# Redesigning a nanobody against an Alteromonas plasmid stabilization protein

The surface this nanobody covered on the Alteromonas plasmid stabilization protein combined hydrophobic strand residues, the charged start of a helix, a proline-rich loop and the C-terminal tail. All structures and outcomes here were computational predictions, with no experimental check.

Target sequence: MSNLTSYLLSKDAENDIREVVRYTLKNWGEKQVKLYRSALRNQFDKIGTNEVVCKYYSKTLPSVKFTIVKEHFIFYISPPNEKPIIIAVLHKSRDMVRHLSSRSKGTLY

Starting nanobody: QVQLVESGGGLVQVGGSLRLSCVVSGSVDSLILIGWYRQAPGKRREMVADILGGGSEVYAGSVKGRFTISRDNAKKTSYLQMNNVKPEDTGVYYCRLLLRSSYWGQGTQVTVSS

In silico complex, binder last:
């Protein structure tokens, strides 16, 4: 994929999307997969063009924003003057604190 | 005060490989992103690769499959392994650390010769 999109996906986010597709295919079939992929893509595009009403996740991870599509949270970071990076696509039932902490923070010390 | 020092740039033949390093010095309490940007003369600085604090990688489409970003927290270092380089990879490569704001290195030149 070239630099044509207005957003970037982390490896973890790519894996999340594959899991959403696999689960949706197994439980609801190909038509629902197409609808869900389209809904996710549309929301990613809106994140990239700053057209979403976002919320901040928590004071301990102040750079992390999120929005919702269907039953999933889309978590992202928006470095100033750079493309936003989608870092997670997690079902509402998942342990958000554990997953986001493991993906978004670390030290080099 | 946080400082970033890039190294490993130089001349490389088309199709060849080169490994860039970025050493971070100073106190870093929290890491969100460390990564690599590049700028060719007369062009905008563009993202090449980033790696999140938890290790998840992010790549520009033009380098995906050819470049690999990694980090070694014990050495406070990020690496960019450049494989199968192309003439369009020529430019100054900058290391960037994102905490609350971006910290940039001075850059290292990569020149791909045919």
């Amino acid at each position: 994929m070239s630099n044509l999109t207005s957003y970037l996906l982390s490896k973890d986010a790519e894996n999340d999307i594959r899991e959403v597709v696999r689960y949706t295919l197994k439980n609801w079939g190909e038509k629902q997969v197409k609808l869900y992929r389209s809904a996710l893509r549309n929301q990613f595009d809106k994140i990239g063009t700053n057209e979403v009403v976002c919320k901040y996740y928590s004071k301990t991870l102040p750079s992390v924003k999120f929005t919702i599509v269907k039953e999933h949270f889309i978590f992202y970071i928006s470095p100033p003057n750079e493309k936003p990076i989608i870092i997670a696509v997690l079902h509402k039932s998942r342990d958000m604190v554990r997953h986001l902490s493991s993906r978004s923070k670390g030290t080099l010390y | 005060q946080v400082q970033l020092v890039e190294s490993g740039g130089g001349l490389v033949q088309v199709g060849g490989s080169l490994r860039l390093s970025c050493v971070v010095s100073g106190s870093v309490d929290s890491l969100i992103l460390i990564g690599w940007y590049r700028q060719a003369p007369g062009k905008r600085r563009e993202m090449v690769a980033d790696i999140l604090g938890g290790g998840s990688e992010v790549y520009a489409g033009s380098v995906k499959g050819r470049f690999t970003i990694s980090r070694d927290n014990a050495k406070k270092t990020s690496y960019l392994q450049m494989n199968n380089v192309k003439p369009e990879d020529t430019g100054v490569y900058y290391c960037r650390l994102l905490l609350r704001s971006s910290y940039w290195g001075q850059g290292t030149q990569v020149t791909v010769s045919s």

Numbering is sequential along each chain and follows no antibody scheme. At the start, the binder's CDR2 lay across target Leu8 to Asp12, Ile85 and Ile87. CDR1 reached the tail around target Leu108, while CDR3 met target Pro79 and Glu82. Each round was built on and compared with the reference, the best design up to then.

## Round 1: G53T, E57A

G53T with E57A ranked far worse, with no reliable pose. Both sat in CDR2, where Gly53 had skimmed target Arg103 to Gly106 and Glu57 had shared a backbone hydrogen bond with target Lys11. Alanine can make that bond too, so the contacts left the drop unexplained.

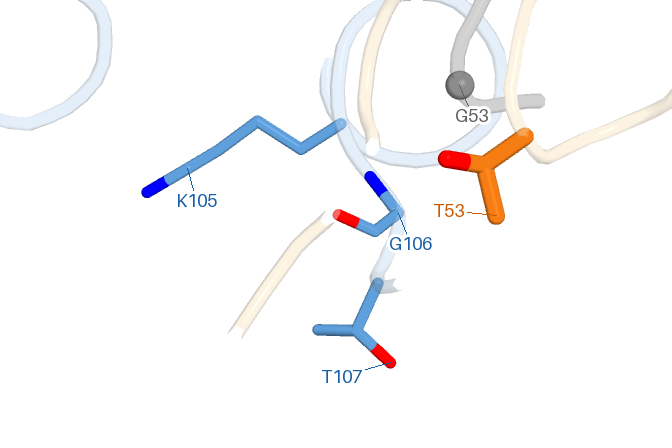
G53T beside target Lys105, Gly106 and Thr107, with the old side chain gray, the new one orange and the target blue. Here and below, any dashes link polar atoms that lie close in one sampled model; only those that persist from model to model count as bonds in the text.

## Round 2: S56Y, L97F, L98I

With S56Y, L97F and L98I, predicted affinity fell steeply and the placement became uncertain. Binder Ser56 had hydrogen-bonded to the backbone of target Lys11 and Asp12, an arrangement tyrosine probably could not copy. In CDR3, Leu97 had only grazed target Leu108, while Leu98 had rested on target Pro79.

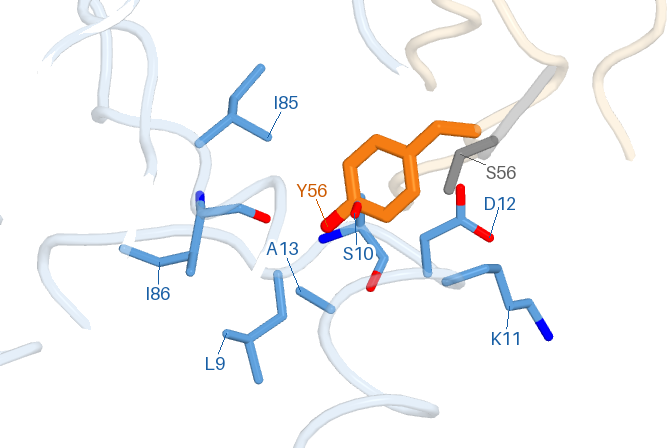
S56Y near target Ser10, Lys11 and Asp12.

## Round 3: D29N, L52N

D29N plus L52N ranked much worse and yielded no dependable complex. Asp29 in CDR1 had hardly met target Thr107, but Leu52 in CDR2 had packed against target Ile87. A polar amide at that hydrophobic contact was the likelier problem.

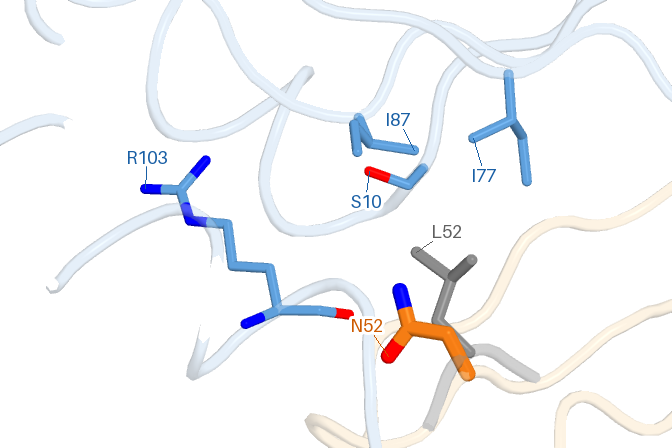
L52N near target Ile77 and Ile87.

## Round 4: G54L, Y59G, S102N

After G54L, Y59G and S102N, predicted affinity dropped sharply, with no clear pose. Binder Gly54 had made a backbone hydrogen bond to target Arg103, an approach that a side chain might obstruct. Binder Tyr59 had only brushed target Leu8, and Ser102 in CDR3 had no regular partner.

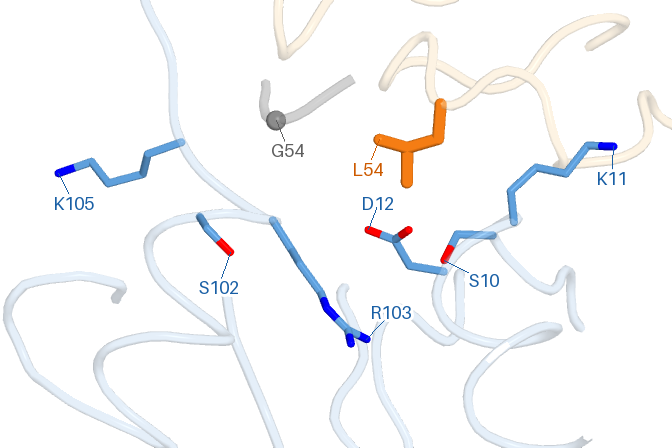
G54L near target Asp12, Arg103 and Lys105.

## Round 5: L31Q, L52W, S102R

L31Q, L52W and S102R ranked far worse and could not be placed reliably. Leu31 in CDR1 had packed on target Leu108 and bonded to the backbone of target Gly106. Glutamine offered less hydrophobic surface there, and tryptophan may have fitted target Ile87 less well than binder Leu52.

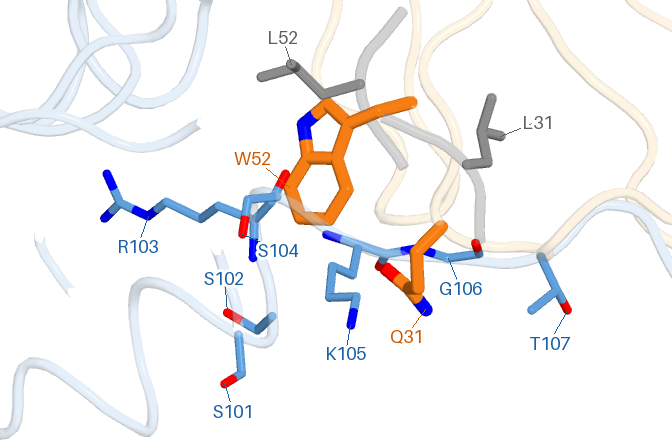
L52W and L31Q along target Arg103 to Thr107.

## Round 6: V28I, L52I, S102A

V28I, L52I and S102A brought a large fall in predicted affinity and an unresolved pose. Binder Val28 had been marginal, near target Thr107 and Tyr109. Isoleucine kept leucine's size and hydrophobicity at binder position 52, hinting that side-chain shape mattered against target Ile87.

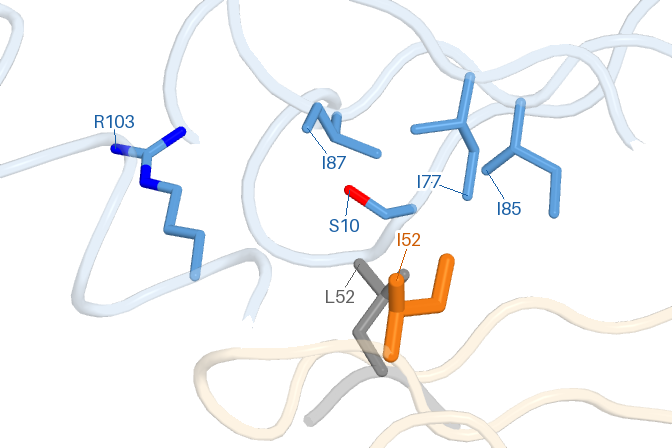
L52I near target Ile77, Ile85 and Ile87.

## Round 7: I32P, G53P, Y59I

I32P, G53P and Y59I ranked better and became the reference. Binder Ile32 and Gly53 had made only glancing contacts. In a shifted pose, Pro32 in CDR1 packed on target Leu108 and Tyr109, and Pro53 on target Ser104, Lys105 and Leu108. Binder Ile59 had no steady partner.

Elsewhere, binder Leu98 gained target Tyr109, while framework Lys76 lost it and Tyr37 stopped packing on target Glu82. The prolines plausibly stiffened their loops while giving the tail compact nonpolar surfaces, though no replacement was tested alone.

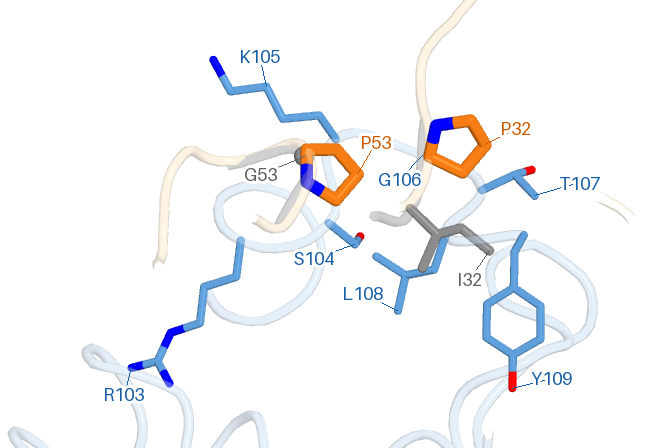
G53P and I32P beside target Ser104, Lys105, Leu108 and Tyr109.

## Round 8: P32I, S56H, L99E

P32I, S56H and L99E ranked much worse, leaving the pose in doubt. The binder gave up a proline against the tail and the serine that bonded to target Lys11 and Asp12. Glutamate also put a charge in CDR3, where Leu99 had grazed target Tyr109.

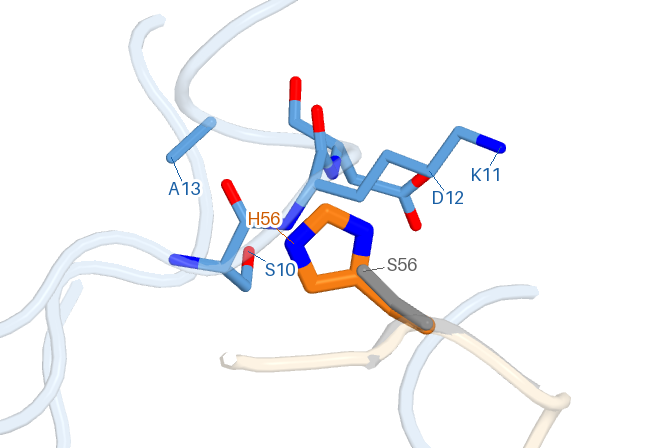
S56H near target Ser10 to Ala13.

## Round 9: L52V, S56G, L99W

Predicted affinity with L52V, S56G and L99W fell a long way, and no convincing pose emerged. Valine shortened the binder's reach toward target Ile87, glycine removed the hydroxyl by target Lys11 and Asp12, and tryptophan added bulk near target Tyr109. Any of these could have contributed.

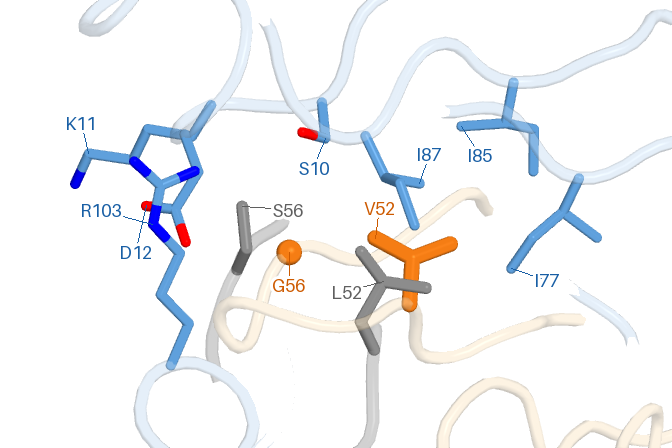
L52V and S56G near target Lys11, Asp12 and Ile87.

## Round 10: P32K, L52Y, G54D

P32K, L52Y and G54D ranked far worse, without a trustworthy placement. Lysine brought charge to the binder's nonpolar contact with target Leu108 and Tyr109, and tyrosine reshaped the one with target Ile87. Aspartate might have been expected to suit target Arg103, but the existing bond there had run through the backbone.

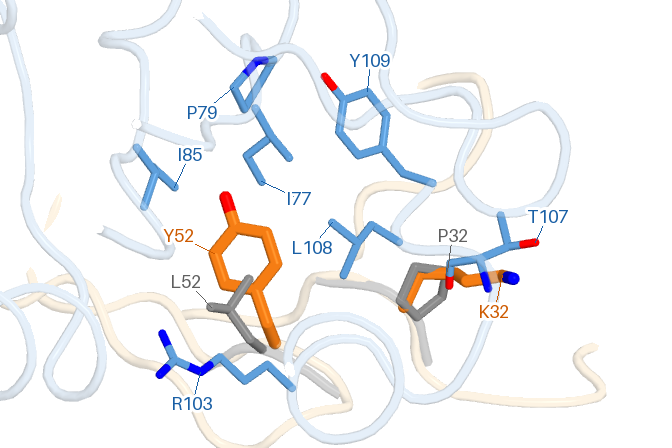
L52Y and P32K near target Ile77, Ile85, Leu108 and Tyr109.

## Round 11: L52V, E57Q, V58I

L52V, E57Q and V58I lowered predicted affinity greatly and left no settled pose. Binder Glu57 had by now also packed on target Lys11, and Val58 had nestled among target Leu8, Ser10 and Ile85. All the replacements were conservative, suggesting little tolerance somewhere in this part of CDR2.

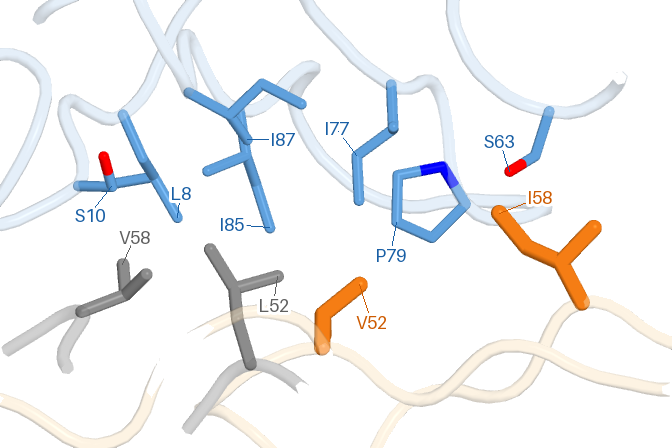
L52V and V58I near target Leu8, Ser10, Ile85 and Ile87.

## Round 12: P32R, G54D, S56R

P32R, G54D and S56R ranked worse, in a different pose. Binder Arg32 left the tail to pack on target Asp12, form a salt bridge with target Asp16 and bond to the backbone of target Ile87. Binder Asp54 had no steady contact, and Arg56 bonded to the backbone of target Leu9. These new links apparently did not repay those lost.

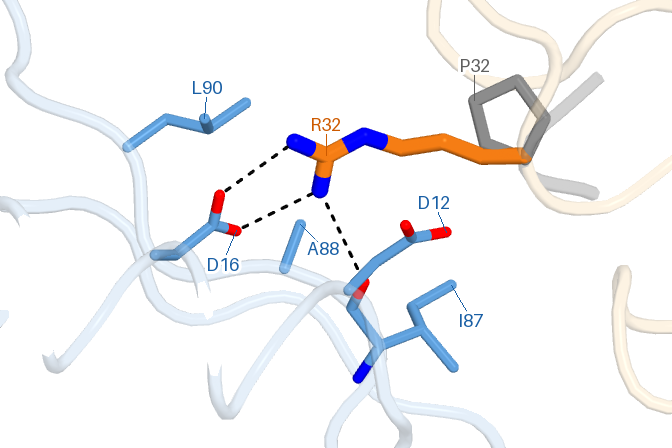
P32R near target Asp12, Asp16 and Ile87.

## Round 13: P32G, E57R, L99A

With P32G, E57R and L99A, the design ranked much worse and had no reliable placement. Glycine removed the binder's ring against target Leu108 and Tyr109, and alanine trimmed a marginal contact. Arginine put a positive charge beside target Lys11, which may have repelled it.

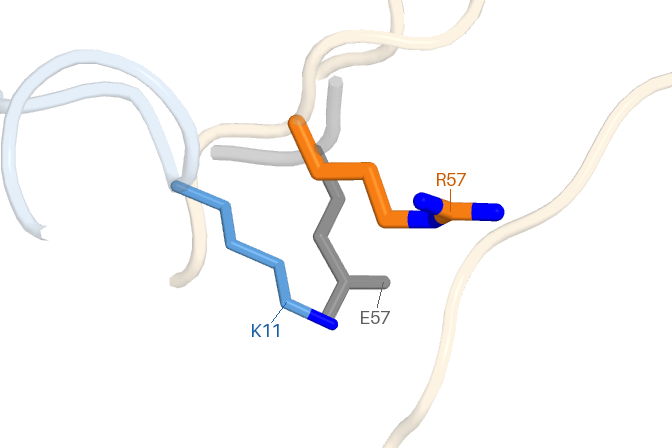
E57R beside target Lys11.

## Round 14: P53Y, V58I

P53Y with V58I sent predicted affinity sharply down. Binder Tyr53 still packed on target Ser104 and Lys105 but lost target Leu108, while Ile58 kept valine's partners, target Leu8, Ser10 and Ile85. Losing proline's restraint or crowding position 58 may have mattered, since the contacts changed little for so large a fall.

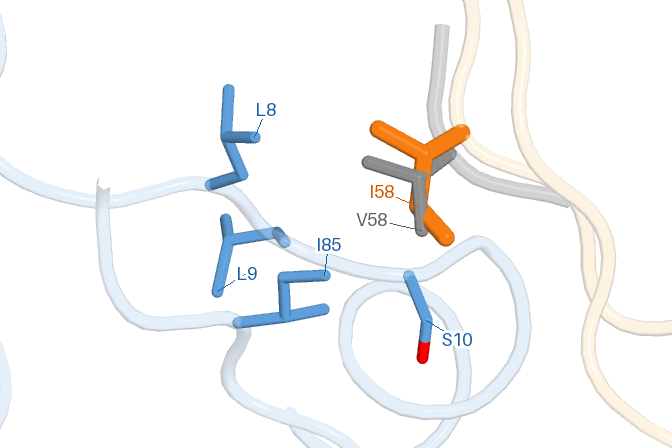
V58I among target Leu8, Ser10 and Ile85.

## Round 15: P32S, L52V, S102T

P32S, L52V and S102T ranked far worse, with an uncertain pose. Serine and valine likely weakened the binder's packing on the tail and on target Ile87, respectively. Binder Ser102 had only just reached target Glu82, and threonine added no charge to pair with it.

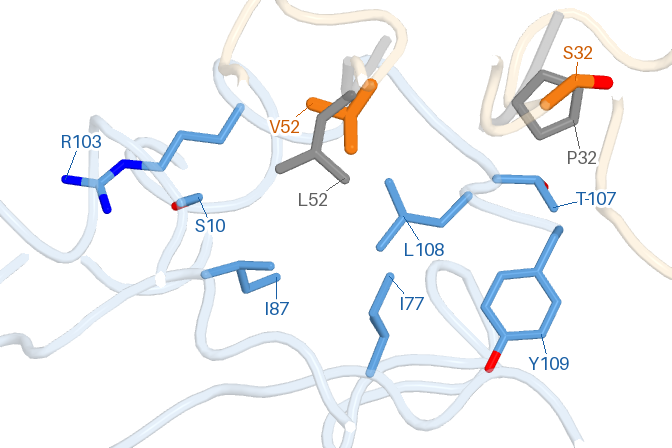
L52V and P32S near target Ile87, Leu108 and Tyr109.

## Round 16: L99T, S102K

With L99T and S102K, predicted affinity rose, and this design became the reference. Binder Thr99 grazed target Tyr109 as leucine had. Where serine had been marginal, binder Lys102 formed a salt bridge with target Glu82 and a hydrogen bond to the backbone of target Pro80. Binder Leu98 also gained packing on that proline.

Lysine's reach and charge were the likelier cause, although it was not tested alone. Arginine there had fared badly in round 5, but with different accompanying replacements.

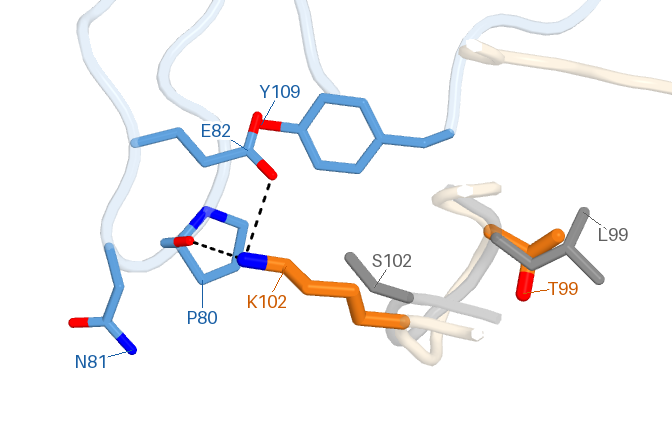
S102K and L99T near target Pro80, Glu82 and Tyr109.

## Round 17: L31I, P32L, I59Y

L31I, P32L and I59Y ranked much worse and gave no dependable pose. Binder Leu31 and Ile59 had no steady contacts in the reference, which cast suspicion on removing Pro32 from target Leu108 and Tyr109. Leucine is nonpolar too, so proline's shape or rigidity may have counted.

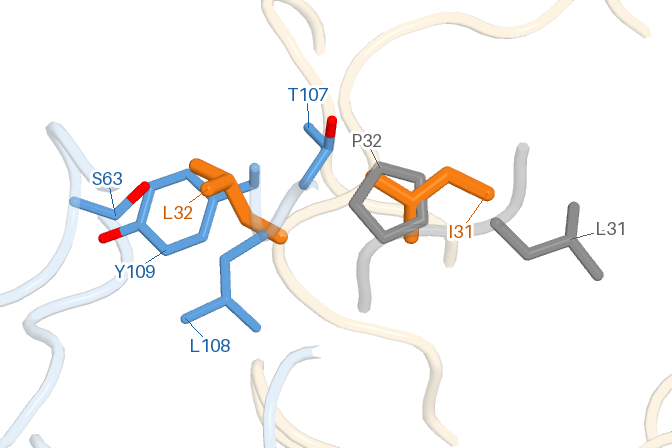
P32L and L31I near target Thr107, Leu108 and Tyr109.

## The final design

The round 16 design was best overall, carrying I32P, G53P, Y59I, L99T and S102K. It ranked far better than the start, and its interface was predicted with confidence.

Final nanobody: QVQLVESGGGLVQVGGSLRLSCVVSGSVDSLPLIGWYRQAPGKRREMVADILPGGSEVIAGSVKGRFTISRDNAKKTSYLQMNNVKPEDTGVYYCRLLTRSKYWGQGTQVTVSS

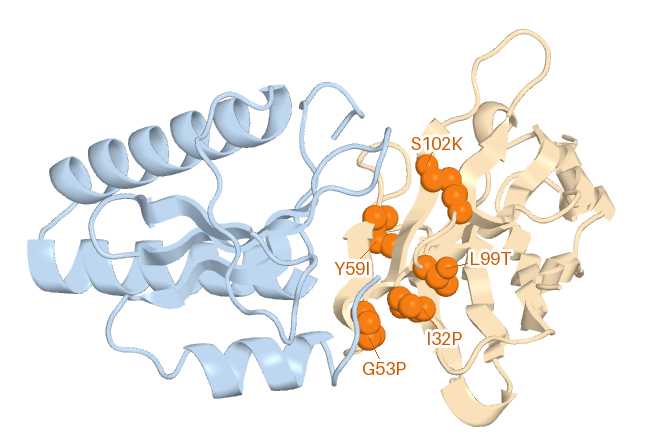
The final complex, with the target pale blue, the binder pale orange and side chains that differ from the start as orange spheres.

## What this target wants from a binder

The predictions favored compact, rigid side chains against the target's tail: binder Pro32 on Leu108 and Tyr109, and binder Pro53 on Ser104 and Leu108. At the target's proline-rich loop, they favored hydrophobic packing from binder Leu98 and positive charge from binder Arg96 and Lys102 around Glu82, which framework Tyr37 also hydrogen-bonded.

In CDR2, they favored keeping Leu52 on target Ile87 and Val58 among target Leu8, Ser10 and Ile85. Binder Gly54 bonded to the backbone of target Arg103, the small polar Ser56 to that of target Lys11 and Asp12, and Glu57 to that of target Lys11. The framework added Met47 on target Leu8 and a salt bridge from Lys64 to target Glu14.

The changes to avoid, by these predictions, were replacements at binder positions 52, 54 and 56 to 58, even conservative ones, and removal of either new proline. Every such variant ranked worse, though each carried several replacements, so the case against any single one remained an inference.